Side-chain substitutions in a nanobody against a TIGR04325 methyltransferase

The target is a TIGR04325 family methyltransferase from Bacteroidota: MFLKKLLFKLIRRYKPRSYGWFNSYSTWQEAQNQCSGYNSDAILKKVKTSTLKVKSGEAVFERDGVIYDQIYYSWPLLSQLLLAASQNNGQLSVIDFGGSLGTTFFQNRVYLQQLKKVQWSVLEQGNFVTTGQSEIAGNGLDFFYTVEEAIQNKGEHQVLLLSCVLPYIEKPYELLDYLLKFSFEYIILESTYYNYQPYDRICIQKVDPVAYDASYPCWLLDYEKVKTIFLNDYTVLTEYETGIHFYLDGERVEYKSVIFKRKDSLQN

The starting nanobody, numbered sequentially along its chain: QLQLVESGGGLVQAGGSMRLSCAASRNIQLFALGWHRQAPGKQRELVAKISGGEGDGADSVKGRFTISRDNTKNTVYLQMNSLKVEDTAVYYCAAFNMQLFGPYWGQGTQVTVSS

In silico complex, binder last:
Amino acid sequence: MFLKKLLFKLIRRYKPRSYGWFNSYSTWQEAQNQCSGYNSDAILKKVKTSTLKVKSGEAVFERDGVIYDQIYYSWPLLSQLLLAASQNNGQLSVIDFGGSLGTTFFQNRVYLQQLKKVQWSVLEQGNFVTTGQSEIAGNGLDFFYTVEEAIQNKGEHQVLLLSCVLPYIEKPYELLDYLLKFSFEYIILESTYYNYQPYDRICIQKVDPVAYDASYPCWLLDYEKVKTIFLNDYTVLTEYETGIHFYLDGERVEYKSVIFKRKDSLQN
Amino acid sequence: QLQLVESGGGLVQAGGSMRLSCAASRNIQLFALGWHRQAPGKQRELVAKISGGEGDGADSVKGRFTISRDNTKNTVYLQMNSLKVEDTAVYYCAAFNMQLFGPYWGQGTQVTVSS
């Protein structure tokens, strides 16, 4: 029994892999130099095609251009969204940072459509925004470049959602400082991976070509350090994980989720 | 957890055909599915994928390989025709969900094409 467990661990550690997460770099530029990058126009075309199929009802669900025959729900995320709506007269407003063409909105639309009002503002870059506005937007789903633009057009938003975003931001702490200026009632870091050690590390990710052909730098951030950024103005409402992980250096790198609620001087 | 078990590999003459099977331990409708191969000294490469009921073969196999699935049996198939010596590799079944399930791999099955 012990020898079998050791053998399986060794086989898994040393099995060759063409994709996944690799290496350690001193700077983002050094990691980027080892990457082929990605074709943003090709990715957008694939995601647009899959998203339009979901919007029309031809397909059940998509994420990152991949169509699935069954939806896998994040029940803690959906529960929190519904809780936020229940505390705001059946109305929900979300900034979905890096939300592609609205994957999470469409994932949950059966439940969201039961609310009195939904404002789902996806923040993206480049042609994702223009494509989103011209071909995808509707039923409370909209696309903007910045939080300021979303607020100017649609008012204040209750919820900030970052679904596996921080690893792909070159300067993640500067982004968090910026986002904290807007005093969201709830901040959700959904399904985000973090270092197995207590420090920030730069790696590369080579994407499984089942999705698309790409490689790019990524952070393995220190989870406790990231949480600490919020603790002046927010409390941790809940933390959860699904067991999703990958291996780096033979160690598990875990996906984690955390929901923060804003502190108020008049409330708990 | 999803477990994948490949079968159907072995020795085949060049020009021949072979069908690989991959039995999954649970509902494959939650996943995009594919076949990869790794020849000695080469990187693992995708050779076919299926999602949403539509299968696609990679350019490297140019219509010689066909992927299919049977949802009632939780099984994925790779039909390989007009086999060449260069198709000799370990073939891996893979299941992928980008949001919440990690990538899952089988143990692999050896395919050897003799001239």

All structures and changes in binding described here are computed, not measured.

Variant 1. The binder bearing L30V/S51E/G52I is predicted to fall far short of the running best, here the starting design. Beforehand, CDR1 residue L30 rests on target Q70 and Y72, while CDR2 residues S51 and G52 graze the strand around target I67. The variant cannot be placed reliably. Shortening the leucine or crowding the strand could each be responsible.

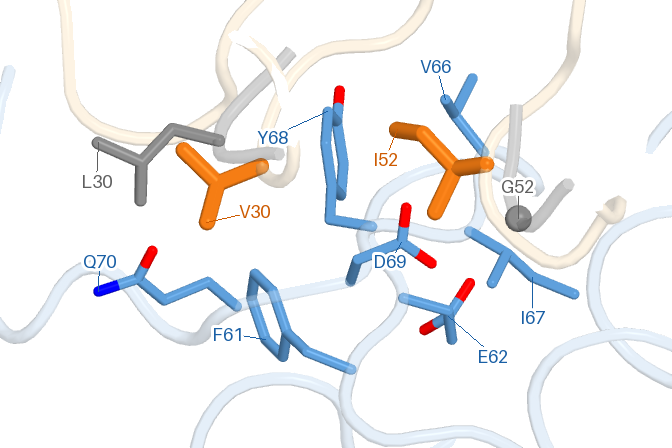
L30V and G52I overlaid on the earlier pose near target I67, D69 and Q70, with old side chains gray, new ones orange and target residues blue. The close-ups each come from a single predicted structure, whose polar contacts are dashed; the description keeps to bonds found in a majority of the models.

Variant 2. The predicted outcome of F96W/F101Y/G102V is a large loss of binding. In the starting CDR3, F101 lies against target I244, G102 skims it, and F96 lightly touches target V210 and its neighbors. No dependable pose emerges afterward. All three residues grow, so the loop may no longer fit.

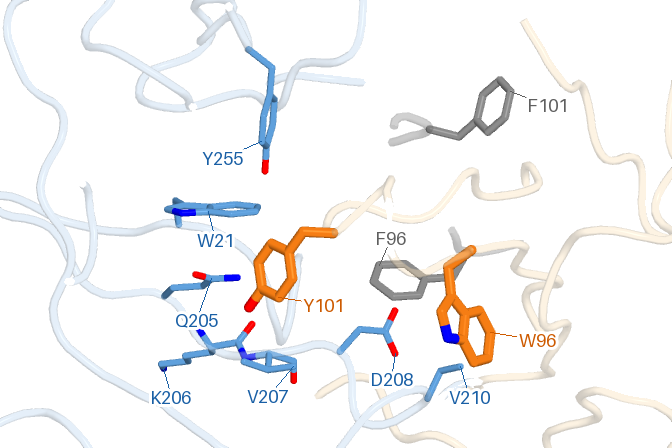
F101Y and F96W overlaid on the earlier pose near target W21, Q205, D208 and V210.

Variant 3. The predicted effect of L100T is that binding gets much weaker. Binder L100 leans on target Y72, and with threonine the complex has no convincing arrangement. In this pose, the aromatic ring apparently needs a larger, more hydrophobic partner.

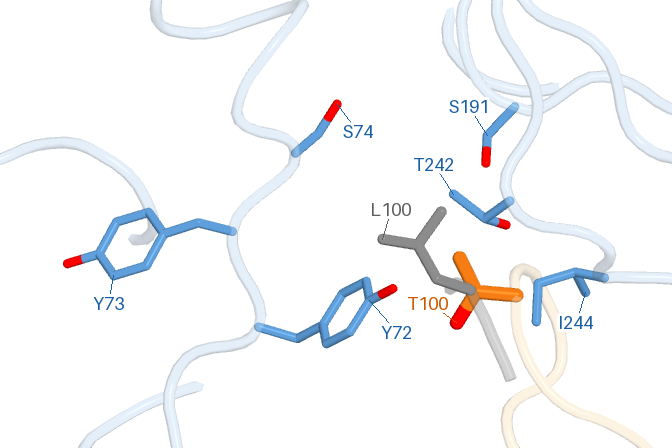
L100T beside target Y72 and I244.

Variant 4. Relative to the running best, Q29K/G55A/P103T makes the modelled interaction much stronger. Binder K29 keeps the backbone hydrogen bond to target D69 and adds one to Q70. In CDR3, T103 hydrogen-bonds to target D208, where proline had no lasting contact, while position 55 remains without a steady partner.

The binder also shifts: its K49 reaches the backbone of target P209, its F96 meets target A211, and its M98 leaves target D64. The new hydrogen bonds plausibly help, though no substitution is isolated. All three are carried forward.

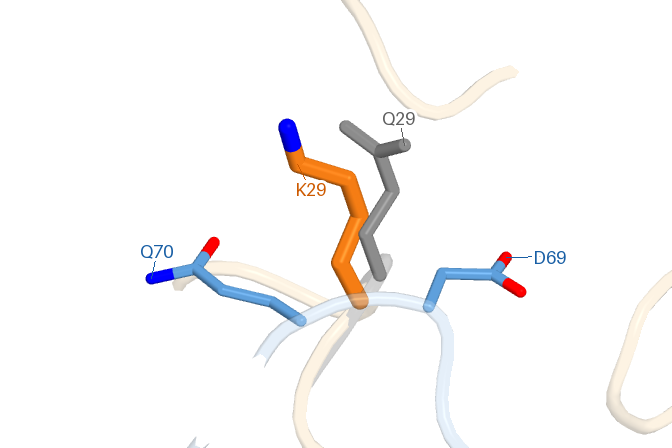
Q29K beside target D69 and Q70.

Variant 5. If A32L/F101L/T103Y is applied, binding is expected to drop sharply. Binder F101, now seated against target D64, V207 and Y212 with a backbone hydrogen bond to Q205, becomes a leucine lying on target I244 and Y255. Binder L32 presses on target V66 and V210, and Y103 still bonds to target D208. However, the pose moves and contacts with target P209 and A211 disappear, perhaps because the added bulk displaces the binder.

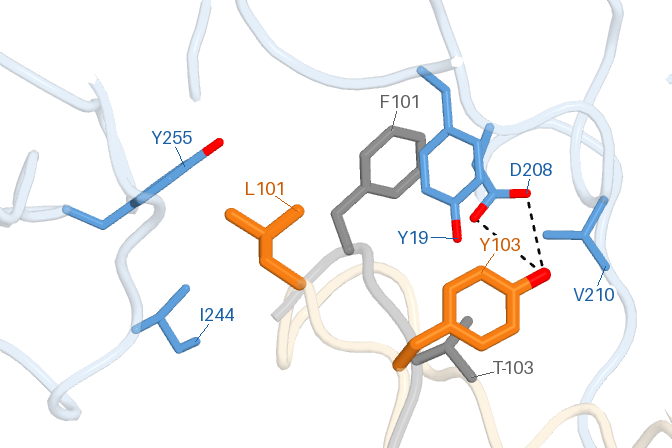
F101L and T103Y near target Y19, D208, I244 and Y255, with the old binder overlaid on the new pose.

Variant 6. The binder bearing K29G/Q99R/F101E is predicted to underperform the running best by a wide margin. G29 keeps its backbone bonds but loses the lysine's packing. R99 trades target Y72 and I244 for hydrogen bonds to S163 and S191, close to the positive R63. Binder E101 only brushes target I244 and H245. Charge repulsion and lost packing probably outweigh the new bonds.

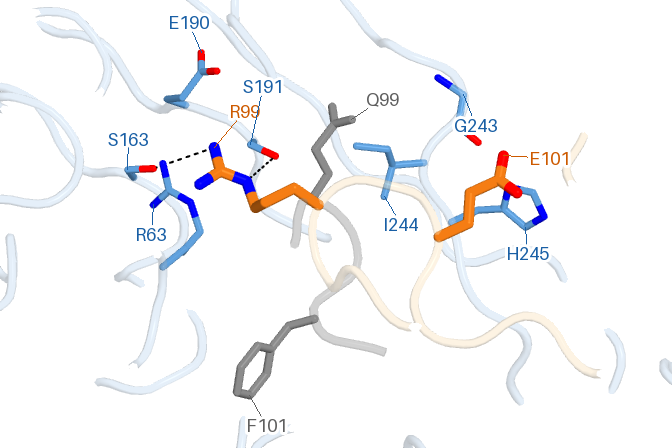
Q99R and F101E among target R63, S163, S191 and I244.

Variant 7. The computed outcome of L100T on the present running best is no real change in binding. Threonine gives up leucine's contacts with target W21 and F246 but retains I244 and the backbone bond to Y255, while binder F101 picks up W21. Position 100 no longer leans on target Y72, which may explain the contrast with variant 3. The running best is unchanged.

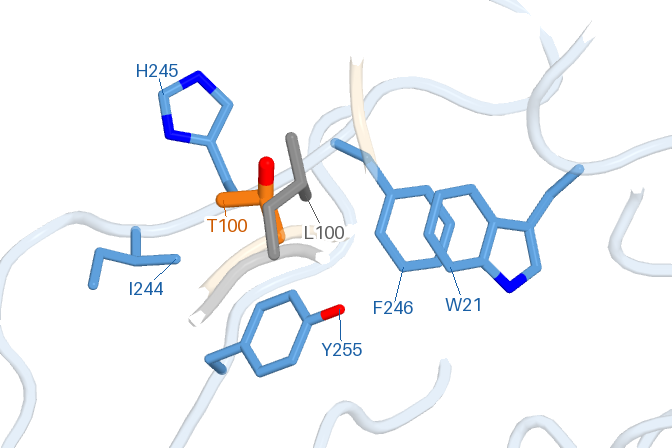
L100T among target W21, I244, F246 and Y255.

Variant 8. The predicted effect of K49M is that binding gets much weaker. In CDR2, K49 lies on target V210 and hydrogen-bonds to the backbone of P209 and V210, despite the like charge of target K46 nearby. Methionine yields no reliable pose. It has similar length but cannot donate those bonds, suggesting that the amino group matters.

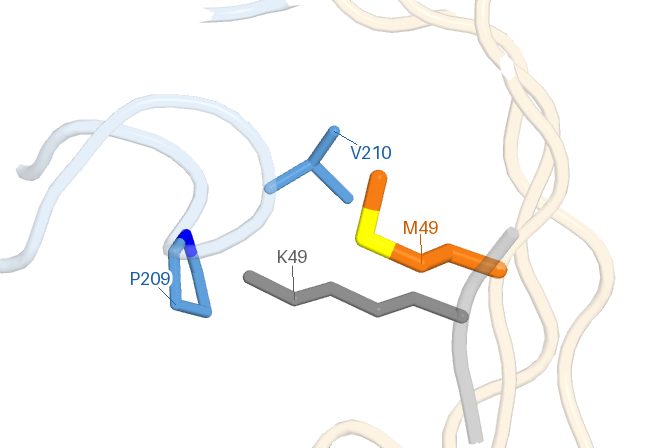
K49M beside target P209 and V210.

Variant 9. Relative to the running best, G57Y/L100T/F101H makes the predicted interaction stronger. H101 leaves the phenylalanine's packing partners for target W21 and hydrogen-bonds to Q205, a setting suited to a polar ring. Binder T100 holds target I244 and Y255, and position 57 has no stable contact before or after. Since L100T alone is neutral, the gain presumably involves H101 or an indirect effect of Y57. All three are kept.

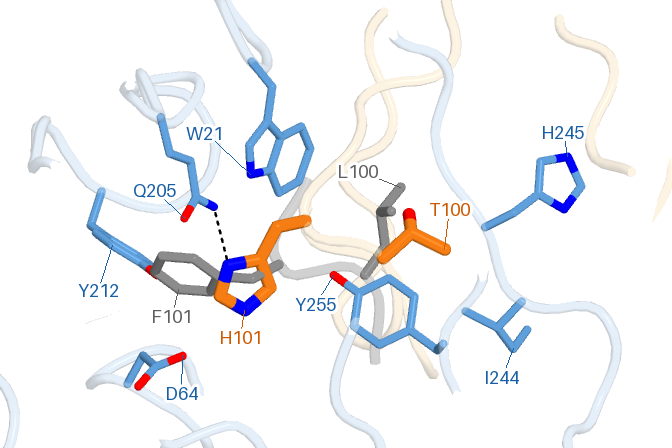
F101H and L100T among target W21, Q205, I244 and Y255.

Variant 10. If L33F is applied, predicted binding goes down. Both side chains merely graze target V210, but binder N27 loses its hydrogen bond to target Q70. The ring may disturb CDR1, although its own contacts do not explain the result.

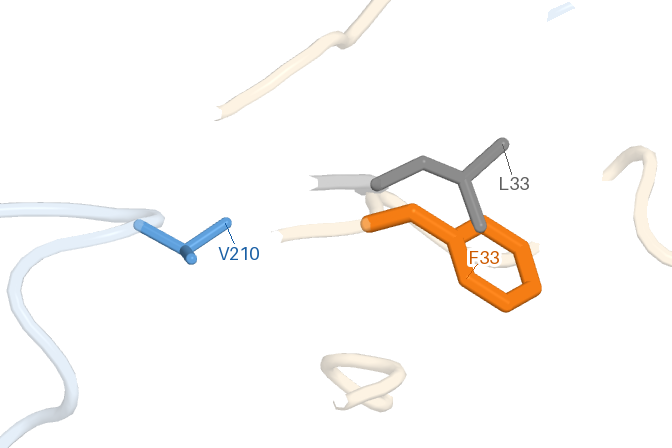
L33F beside target V210.

Variant 11. The binder bearing K49V/M98Q/T100E is predicted to trail far behind the running best. V49 still touches target V210 but loses the bond to P209. Binder M98, nestled among target F61, Y68 and Y72, becomes a glutamine turned toward R63 and D64. Binder E100 loses the backbone bond to target Y255, and the pose shifts. The glutamine's new hydrogen bonds seem a poor exchange for these losses.

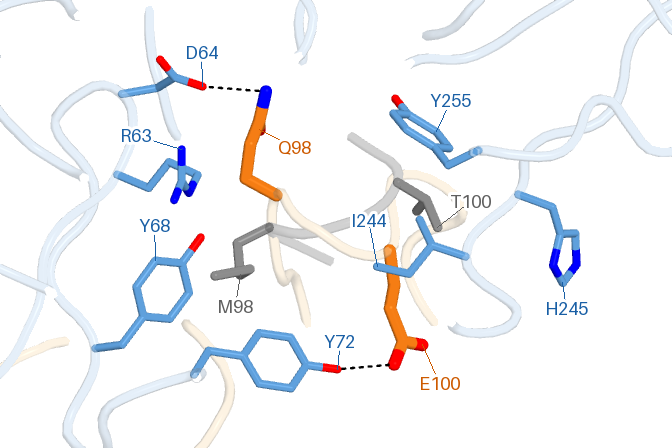
M98Q and T100E among target R63, D64, Y68 and I244.

Variant 12. The expected outcome of A32Y/M98S/T100D is a large loss of binding. Beforehand, binder A32 touches target A211, M98 sits among the aromatic rings, and T100 lies on target I244. No trustworthy pose remains. Crowding at 32, lost hydrophobic contact at 98 and a charge beside isoleucine are all possible causes.

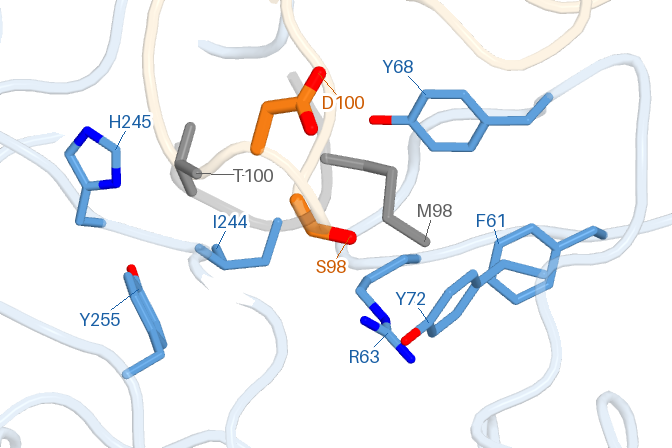
T100D and M98S overlaid on the earlier pose near target F61, Y68, Y72 and I244.

Variant 13. The expected effect of K29G/G52S/H101R is that binding gets weaker. G29 sheds the lysine's packing, while S52 turns a glancing contact into packing on target I67 and a hydrogen bond to D69. Binder R101 exchanges target W21 and Q205 for a salt bridge to D64, next to R63. Lost packing and the neighboring positive charge may more than cancel these additions.

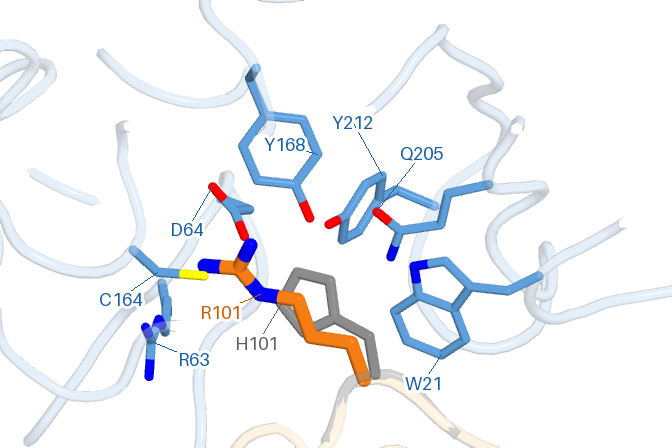
H101R among target W21, R63, D64 and Q205.

Variant 14. Relative to the running best, A32L/G34W/M98Y makes the computed interaction far weaker. Binder A32 and G34 sit by target A211 and V210, respectively, and flexible M98 fits against target F61, Y68 and Y72. The variant's placement is uncertain, but all three replacements are bulkier and may simply lack room.

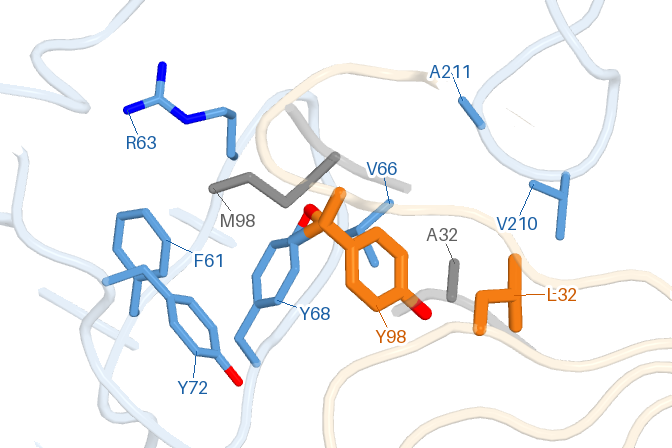
M98Y and A32L among target F61, Y68, Y72 and A211.

Variant 15. If N97D is applied, binding is predicted to go up. Neither residue at this CDR3 position contacts the target steadily. Elsewhere, binder N27 and H101 lose hydrogen bonds to target Q70 and Q205, respectively, and binder F96 leaves target V210. The contacts do not account for the gain. N97D joins the running best.

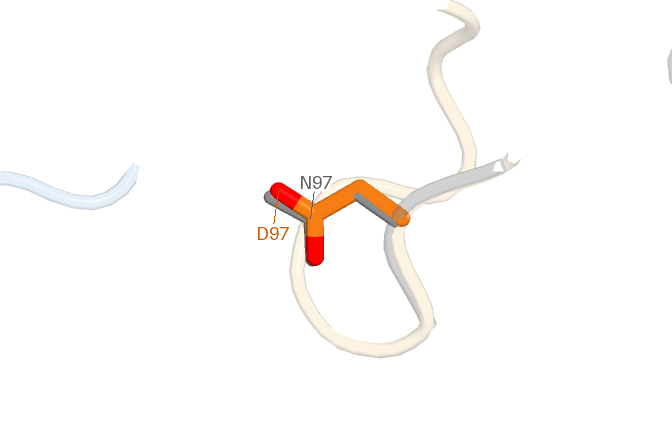
N97D, with no target residue near enough to draw.

Variant 16. The binder bearing K49Y/F96W/T103Y is predicted to do far worse than the running best. It replaces three engaged residues: K49 bonded to target P209, F96 against target V207 and A211, and T103 bonded to target D208. No credible pose results, perhaps because this target loop cannot accommodate three larger aromatic side chains.

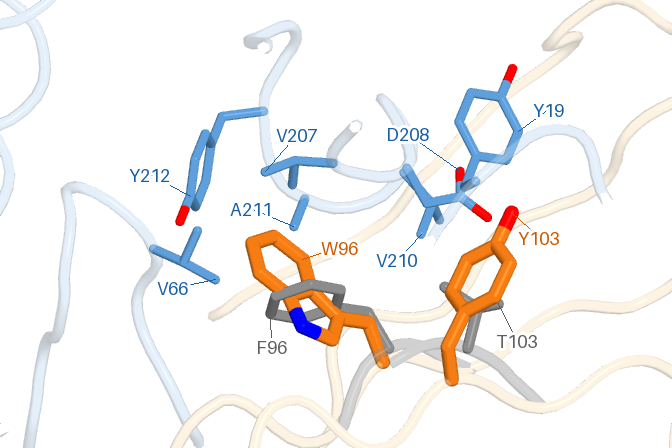
F96W and T103Y overlaid on the earlier pose near target Y19, V207, D208 and A211.

The overall best is variant 15, which carries Q29K/G55A/G57Y/N97D/L100T/F101H/P103T and is predicted to bind far better than the start, with a confidently modelled interface: QLQLVESGGGLVQAGGSMRLSCAASRNIKLFALGWHRQAPGKQRELVAKISGGEADYADSVKGRFTISRDNTKNTVYLQMNSLKVEDTAVYYCAAFDMQTHGTYWGQGTQVTVSS

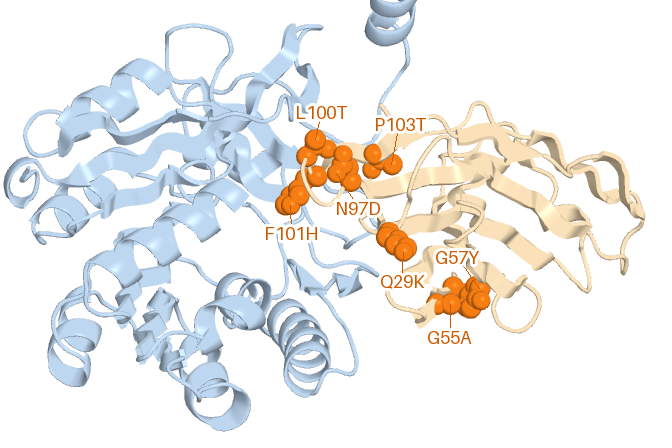
The final complex, with the target pale blue, the binder pale orange and side chains that differ from the start as orange spheres.

Along the target's V207 to A211 loop, the predictions favor hydrogen-bond donors surrounded by hydrophobic contacts. Binder K49 and T103 supply the bonds, while A32, L46 and F96 supply packing. Lysine at 49 has the most direct support, from a single substitution. At target D69 and Q70, the favored design pairs backbones through binder K29, whose long side chain also packs, and adds a salt bridge from framework R69.

The target's aromatic F61, Y68 and Y72 appear to suit flexible hydrophobic residues, here binder L30 and M98, with Q99 bonding to Y72. The preferred CDR3 also places threonine or leucine at 100 against target I244, histidine at 101 against target W21, and aspartate at 97 for reasons that remain unclear.

The predictions disfavor phenylalanine at binder position 33 and replacement of K49. Judging only from combined substitutions, they also disfavor extra bulk at 32, 34, 96 and 103, glycine at 29, polar or aromatic replacements for M98, acids at 100 or 101, and arginine near target R63.